The target is an isochorismatase-like domain-containing protein.

Target sequence: MKALIIIDMVNDLVSGVLANEKYANEIIPSIQRLIENARKNPTEWLIVYSNDAHKEDDREMKVWGKHAMEGTEGAQVIDSLKPMDTDNEIISPKRFYGAFDLTGLGEIFEKRGGVTEVVLVGQHTHCCVRHTAYGAFMRGYEIKVPSDGVCVFDGIDNQAALDYLKNIYGATITTTDNILNNL

Starting binder sequence: SSEDFPPEDLAEKQRFMQMYMRWRAEGRTGPVDPREFGFASKEEFKRFLDRVPEEFVLDNLAYYRQ

Co-folded model of the target and the binder:
């Protein structure tokens, strides 16, 4: 079984307090296509929304300020990617950068038919995507990253971030088209 | 006196945070220099922070908090 992990495509990180619309808007169409495919193949795909859901004492507050606070509109997935209430879609709130850190996601993957491959999309390639890739690496999952499905923010080199994932974690850097054609 | 600016909404905070994110991406450390963020003085910057104090718990702004 494969998991599509959609990282931090939430209001505060796209159009809210930590807006990144220039970069985030470019990856939305690719993520939409991957979601549509996963919904058509629910026995092969798990869809995970890995979302910041912070509390005021989270360490990130000292680095980034309040953003994506638990229970607020800022922590909700953007409308164009909104979750559906289906058995193969999971909302996985997180208080740290990585999707596996104290979220129970690894246990969910073992119970859901044994996930062996993750496809990482969303933001940011150098931060939450990178730390999620580490979580997948240490668990032995194959890692695919479509370069048209991830983004950085201004001042960060996306290709350098992708190269890190390839060289350090053995991630396959690919495209959305390549993923969809391997069905 | 009428020194108080109208409460700045999300747009002013977004502009500051976008510049701050880039500032961090450049590997800069230590206290934020308000002039690099378009404030004319430390005092103008403190007035900005006073309008949104609960949202700015950043370590790099601790120097300017009351």
């Amino acid at each position: 079984m494969k998991a599509l992990i959609i990282i931090d495509m939430v209001n505060d990180l796209v159009s809210g307090v930590l807006a990144n619309e220039k970069y985030a808007n470019e990856i939305i169409p690719s993520i939409q296509r991957l979601i549509e495919n996963a919904r058509k193949n629910p026995t092969e795909w798990l869809i995970v929304y890995s979302n910041d859901a912070h509390k005021e004492d989270d360490r990130e507050m000292k680095v980034w300020g309040k953003h994506a606070m638990e229970g607020t509109e800022g922590a909700q997935v953007i409308d164009s990617l909104k979750p559906m209430d289906t058995d193969n879609e999971i909302i996985s709130p997180k208080r740290f950068y990585g999707a596996f850190d104290l979220t129970g996601l690894g246990e969910i993957f073992e119970k859901r038919g044994g996930v062996t491959e993750v496809v990482l999309v969303g933001q940011h390639t150098h931060c939450c995507v990178r730390h999620t890739a580490y979580g997948a690496f240490m668990r032995g999952y194959e890692i695919k990253v479509p370069s048209d499905g991830v983004c950085v923010f201004d001042g960060i080199d996306n290709q350098a971030a992708l190269d890190y994932l390839k060289n350090i974690y053995g991630a396959t850097i690919t495209t959305t088209d390549n993923i969809l054609n391997n069905l | 006196s009428s020194e108080d600016f109208p409460p700045e909404d999300l747009a002013e905070k977004q502009r500051f945070m976008q510049m701050y994110m880039r500032w961090r991406a450049e590997g800069r450390t230590g206290p934020v220099d308000p002039r690099e963020f378009g404030f004319a003085s430390k005092e103008e910057f403190k007035r900005f922070l006073d309008r949104v104090p609960e949202e700015f718990v950043l370590d790099n702004l601790a120097y300017y908090r009351q």

All structures and outcomes here are computed predictions, untested by experiment.

## Trial 1

Does Q18M/E54R make a better, worse or equivalent binder? Binder Q18, in the first helix, grazes target A19, and loop residue E54 grazes target K66.

Prediction: A far worse binder. No reliable binding pose emerges. Arginine might repel target K66, but such faint original contacts explain little.

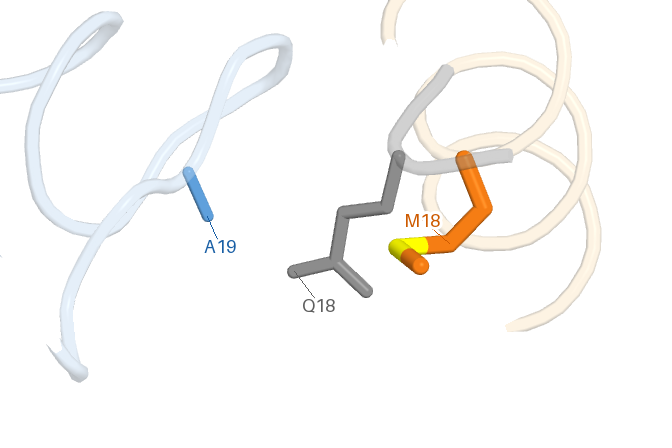
Q18M near target A19, overlaid on the earlier pose, with the old side chain gray, the new one orange and the target blue. In every panel, a dashed line is a polar contact in that particular model; a bond that most other predictions lack is treated as absent in the text.

## Trial 2

Suppose the binder takes L58A/D59Q: is that an upgrade? Loop residue L58 rests on target V63 and W64. D59, in the third helix, touches target K62 and shares a backbone hydrogen bond with it.

Prediction: No, a large downgrade. The model cannot place the binder with confidence. Alanine offers less nonpolar surface and glutamine removes a negative charge beside a lysine, so either could be responsible.

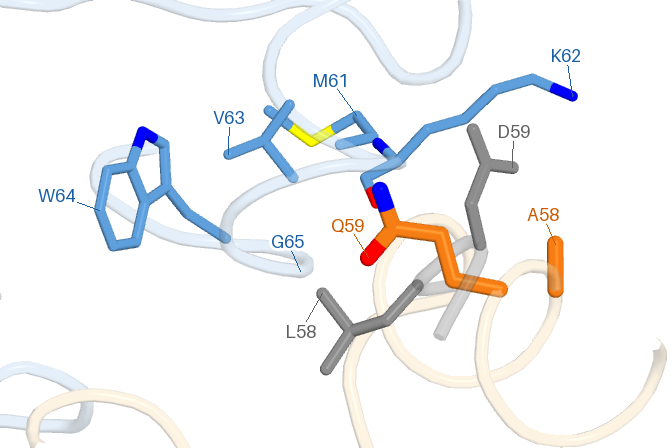
L58A/D59Q overlaid on the earlier pose, beside target K62, V63 and W64.

## Trial 3

Does E55P/D59E loosen the binder's hold? Loop residue E55 brushes target G65 and K66, while D59 bonds to the backbone of target K62.

Prediction: Yes, the hold is greatly reduced. The pose becomes uncertain. Glutamate keeps the charge at 59, so its extra length or proline's constraint on the loop may be the problem.

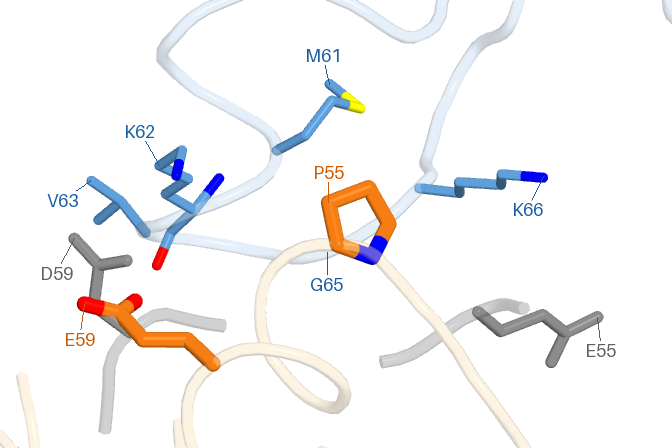
E55P/D59E overlaid on the earlier pose, near target K62, G65 and K66.

## Trial 4

Is Q14H/A25V an improvement or a regression? In the binder's first helix, Q14 hydrogen-bonds to the backbone of target S15 and G16, and A25 nestles against target G155 and I156.

Prediction: A large regression. No dependable pose is found. Branched valine may crowd a spot that fits alanine, or histidine's ring may fit poorly. The starting design remains the best so far.

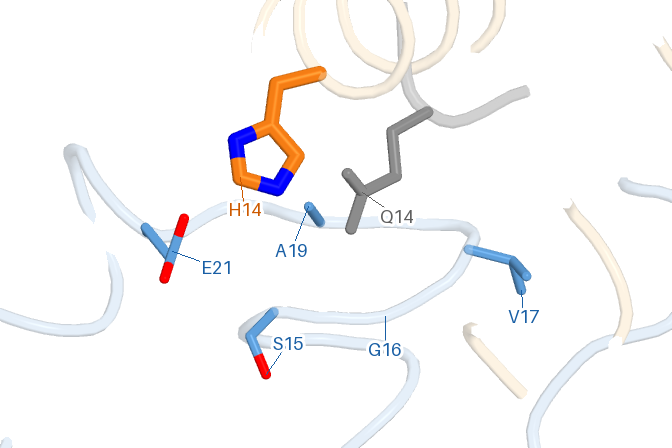
Q14H beside target S15, G16 and V17.

## Trial 5

How does K13Y/K42A compare: better, worse or equivalent? Binder K13, in the first helix, lies against target V17. K42, in the second, has no lasting target contact.

Prediction: A better binder, and both changes carry forward. Y13 still meets target V17, and binder F56 gains contact with target K66, although binder M17 leaves target W64. An aromatic ring plausibly suits nonpolar valine better than lysine does, but K42A may contribute indirectly.

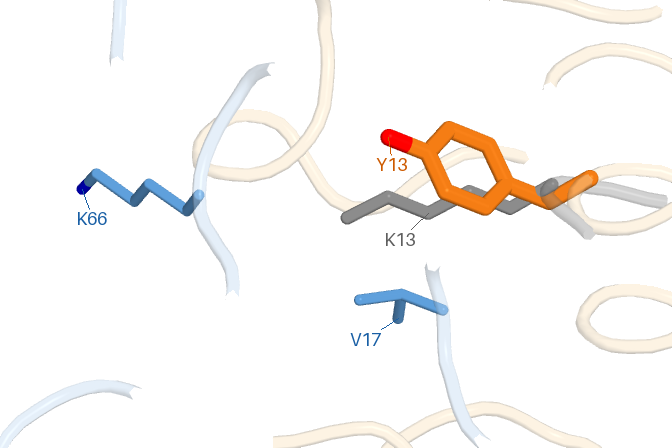
K13Y with target V17 and K66.

## Trial 6

Would swapping in M21Y/F56W be an upgrade? Binder M21, in the first helix, sits against target L18, W64 and F153. Loop residue F56 touches target K66.

Prediction: No, a steep downgrade. The binder has no convincing pose. Both replacements are bulkier, and rigid, hydroxyl-bearing tyrosine may fit that hydrophobic cluster less well than flexible methionine.

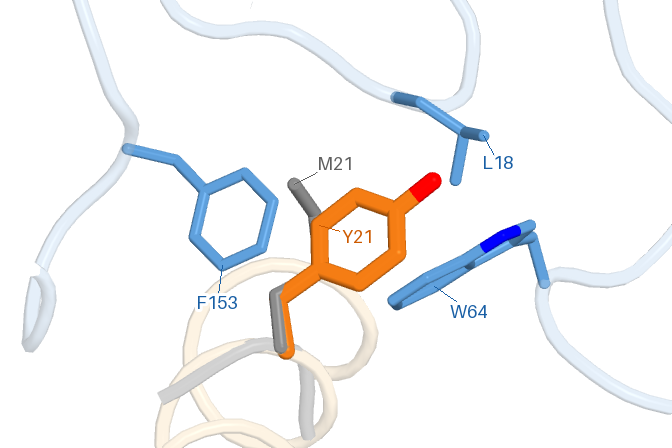
M21Y among target L18, W64 and F153.

## Trial 7

Does A11P/L58P weaken the binder's grip? A11, in the first helix, makes no persistent target contact, and L58 now leans on target W64.

Prediction: No, the grip becomes much firmer, and both changes are kept. P58 retains the contact with target W64, while P11 stays off the target. Binder S1, S2 and E55 gain hydrogen bonds to the backbone of target M69, V17 and K66, respectively. The prolines may shape the chain so that its N-terminus and loop settle against the target.

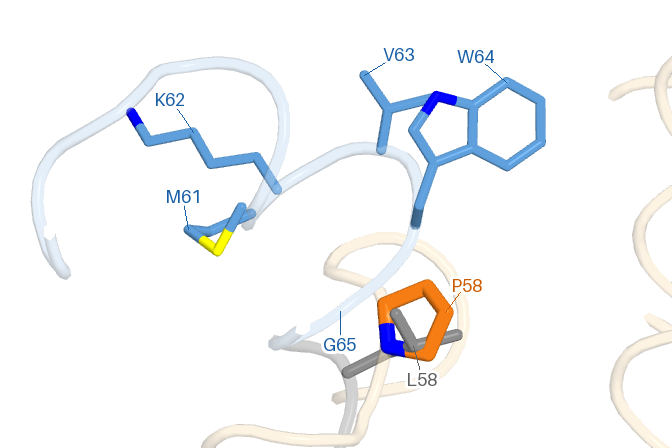
L58P beside target V63 and W64.

## Trial 8

For binding, is S2T/E55Y a step forward or back? Binder S2 hydrogen-bonds to target D12 and the backbone of target V17. E55 rests against target K66, with a hydrogen bond between their backbones.

Prediction: A step back. Y55 preserves both interactions, but T2 has no stable contact, and binder S1 lets go of target M69 and T72. Threonine's extra methyl group may disturb the N-terminal fit, though tyrosine also removes a charge near target K66.

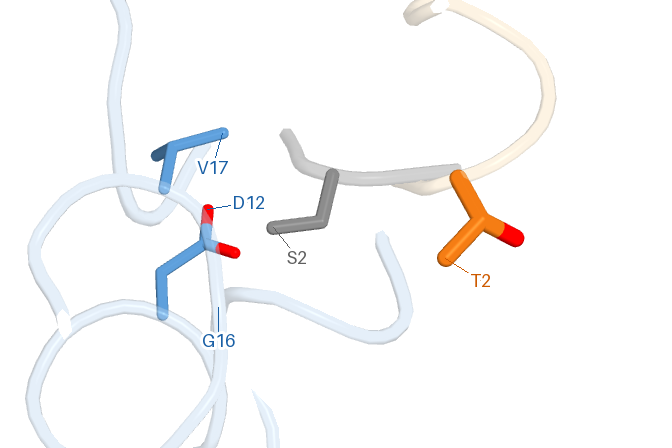
S2T near target D12, G16 and V17.

## Trial 9

Evaluate Y13F/F56L: better binder, worse binder or equivalent? Binder Y13 contacts target V17, and F56 now spans target V17 and K66.

Prediction: A far worse binder. Both replacements keep their partners, and binder Y20 gains a hydrogen bond to the backbone of target V63, but binder S1 loses target M69 and T72. The missing hydroxyl at 13 or ring at 56 may matter, although the contacts hardly explain so large a drop.

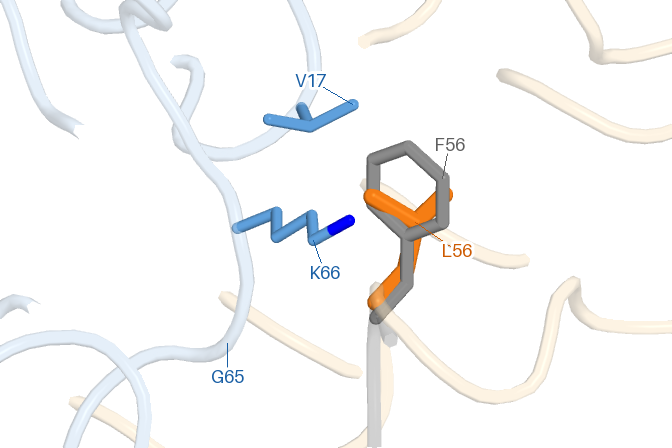
F56L with target V17, G65 and K66.

## Trial 10

Suppose F56W/P58L goes into the binder: does binding improve? F56 lies against target V17 and K66, and P58 against target W64.

Prediction: No, it is a downgrade. L58 still touches target W64, but W56 keeps only target K66. The pose shifts, and binder S1 and E3 lose hydrogen bonds. A larger ring or a more flexible loop could account for the movement.

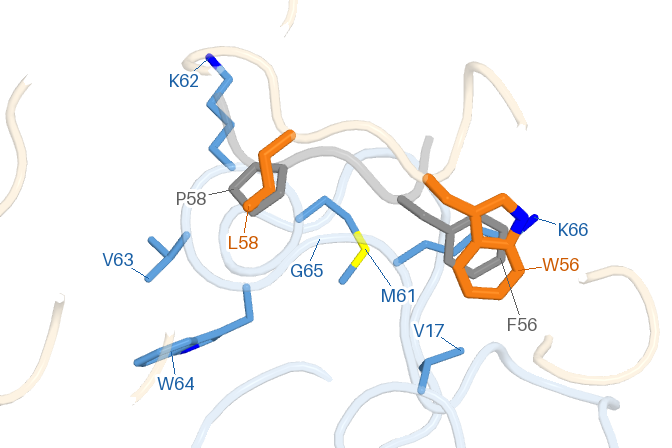
F56W/P58L near target V17, W64 and K66.

## Trial 11

Does D4A/E55D reduce the hold on the target? Binder D4 forms a salt bridge with target K66, the same lysine whose backbone bonds to binder E55.

Prediction: No, the hold is about the same, and neither change is kept. A4 loses the bridge, and binder S1 and S2 shed some hydrogen bonds. D55 keeps the backbone bond and packing, while approaching the like charge of target E56. The bridge therefore seems dispensable in this pairing.

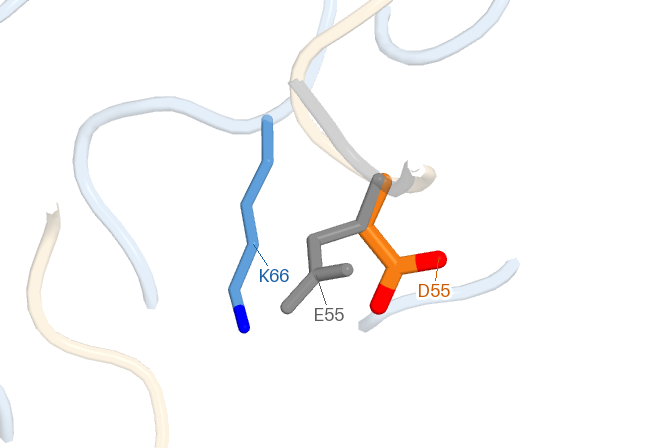
E55D beside target K66.

## Trial 12

Is Q14I/D50N an improvement or a regression on the best design so far? Binder Q14 hydrogen-bonds to the backbone of target S15 and G16, and touches target G16 and A19. D50, in the second helix, has no regular target partner.

Prediction: An improvement, and both changes carry forward. I14 touches only target G16, and N50 stays off the target. Binder S1 gains a backbone hydrogen bond to target D12, though binder E3 nears that same acid. Binder F5 and L10 lose their packing on target V17, and binder Q18 its bond to target A19. These mixed contacts do not clearly explain the gain.

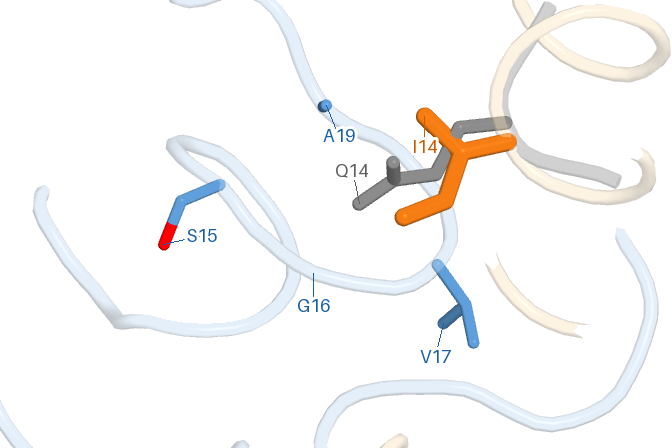
Q14I near target S15, G16 and A19.

## Trial 13

Does M17I/F56Q leave the binder better, worse or unchanged? Binder M17, in the first helix, meets target L18, while F56 covers target V17 and K66.

Prediction: Far worse. I17 keeps target L18, but binder M21 loses it, and binder S1 loses hydrogen bonds. Q56 touches target K66 and bonds to its backbone, but gives up target V17. Polar glutamine may be a poor substitute for the ring, and branched isoleucine may disturb neighboring packing.

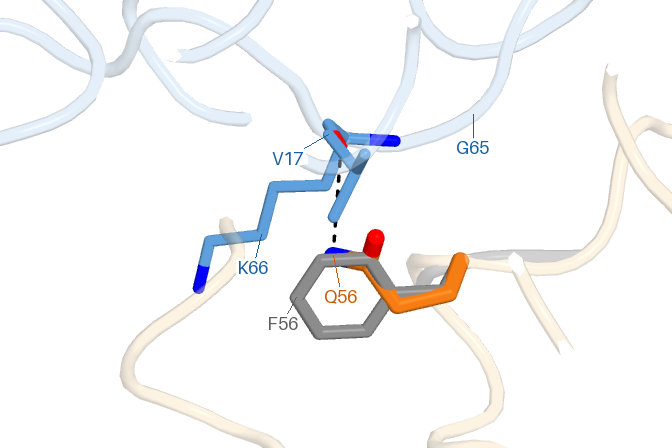
F56Q with target V17, G65 and K66.

## Trial 14

Would the binder be upgraded by D4E/L10I? D4 pairs with the charge of target K66, and L10, in the first helix, only skims target V17.

Prediction: No, downgraded. Neither new residue holds a target contact, and binder S1 and S2 lose hydrogen bonds to target M69 and D12, respectively. The salt bridge also disappears in trial 11 without a net penalty, so its loss is an unlikely sole cause.

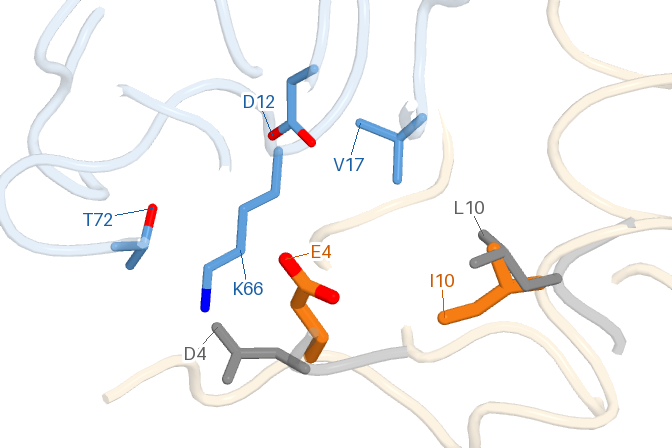
D4E/L10I near target D12, V17 and K66.

## Trial 15

Does E3D/R24F lessen the binder's hold? Binder E3 touches target E73 and hydrogen-bonds to its backbone, close to target D12. R24, in the first helix, lies on target W64.

Prediction: Yes, the hold is reduced. F24 touches both target V63 and W64, but D3 merely brushes target T72, E73 and G74, and binder S1 loses its bond to target D12. Aspartate may be too short here, or arginine may suit the tryptophan ring better.

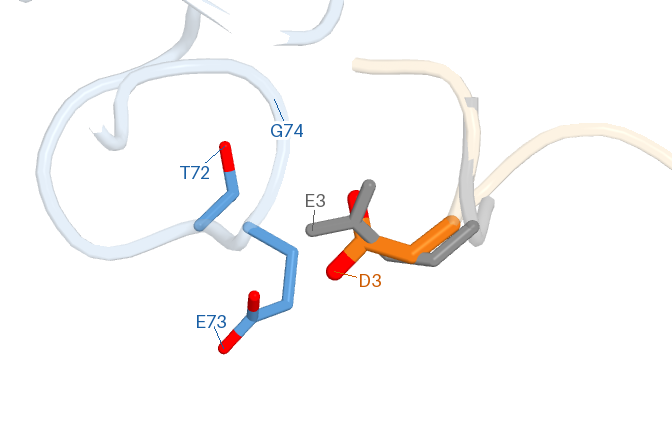
E3D beside target T72, E73 and G74.

## What the target wants

The best design overall comes from trial 12 and carries A11P/K13Y/Q14I/K42A/D50N/L58P. Its modelled interface is confident, and it is predicted to bind far better than the start.

Final binder sequence: SSEDFPPEDLPEYIRFMQMYMRWRAEGRTGPVDPREFGFASAEEFKRFLNRVPEEFVPDNLAYYRQ

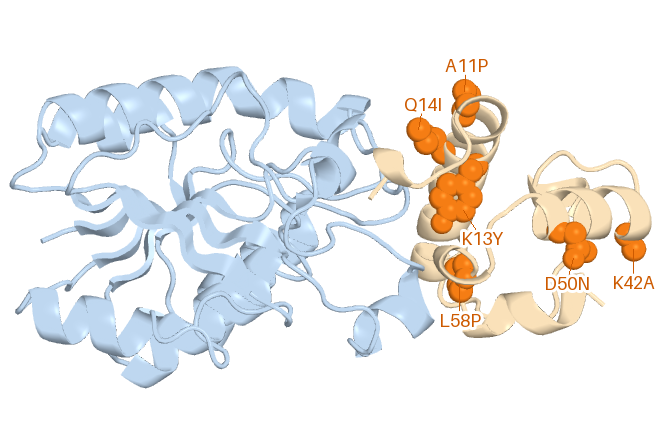
The final complex, with the target pale blue, the binder pale orange and side chains that differ from the start as orange spheres.

Every trial pairs two changes, so preferences at single positions remain inferences.

Along the binder's first helix, the predictions favor mostly nonpolar packing: Y13 on target V17, I14 on target G16, flexible M17 and M21 on target L18, and small A25 against target G155 and I156. Binder M21 also reaches target W64 and F153, R24 lies on target W64, and positively charged R22 pairs with target D154.

In the binder's loop, they favor F56 across target V17 and K66, and P58 on target W64, together with P11 in the first helix. Binder E55 and D59 bond backbone to backbone with target K66 and K62, respectively.

At the binder's N-terminus, they favor small, polar S1 and S2 bonding to target D12, M69 and V17, with E3 long enough to reach target E73. The salt bridge from binder D4 appears less important.

The predictions argue against replacing binder F56 or D59, adding bulk at 2, 21 or 25, and shortening E3, since every variant that does so fares worse.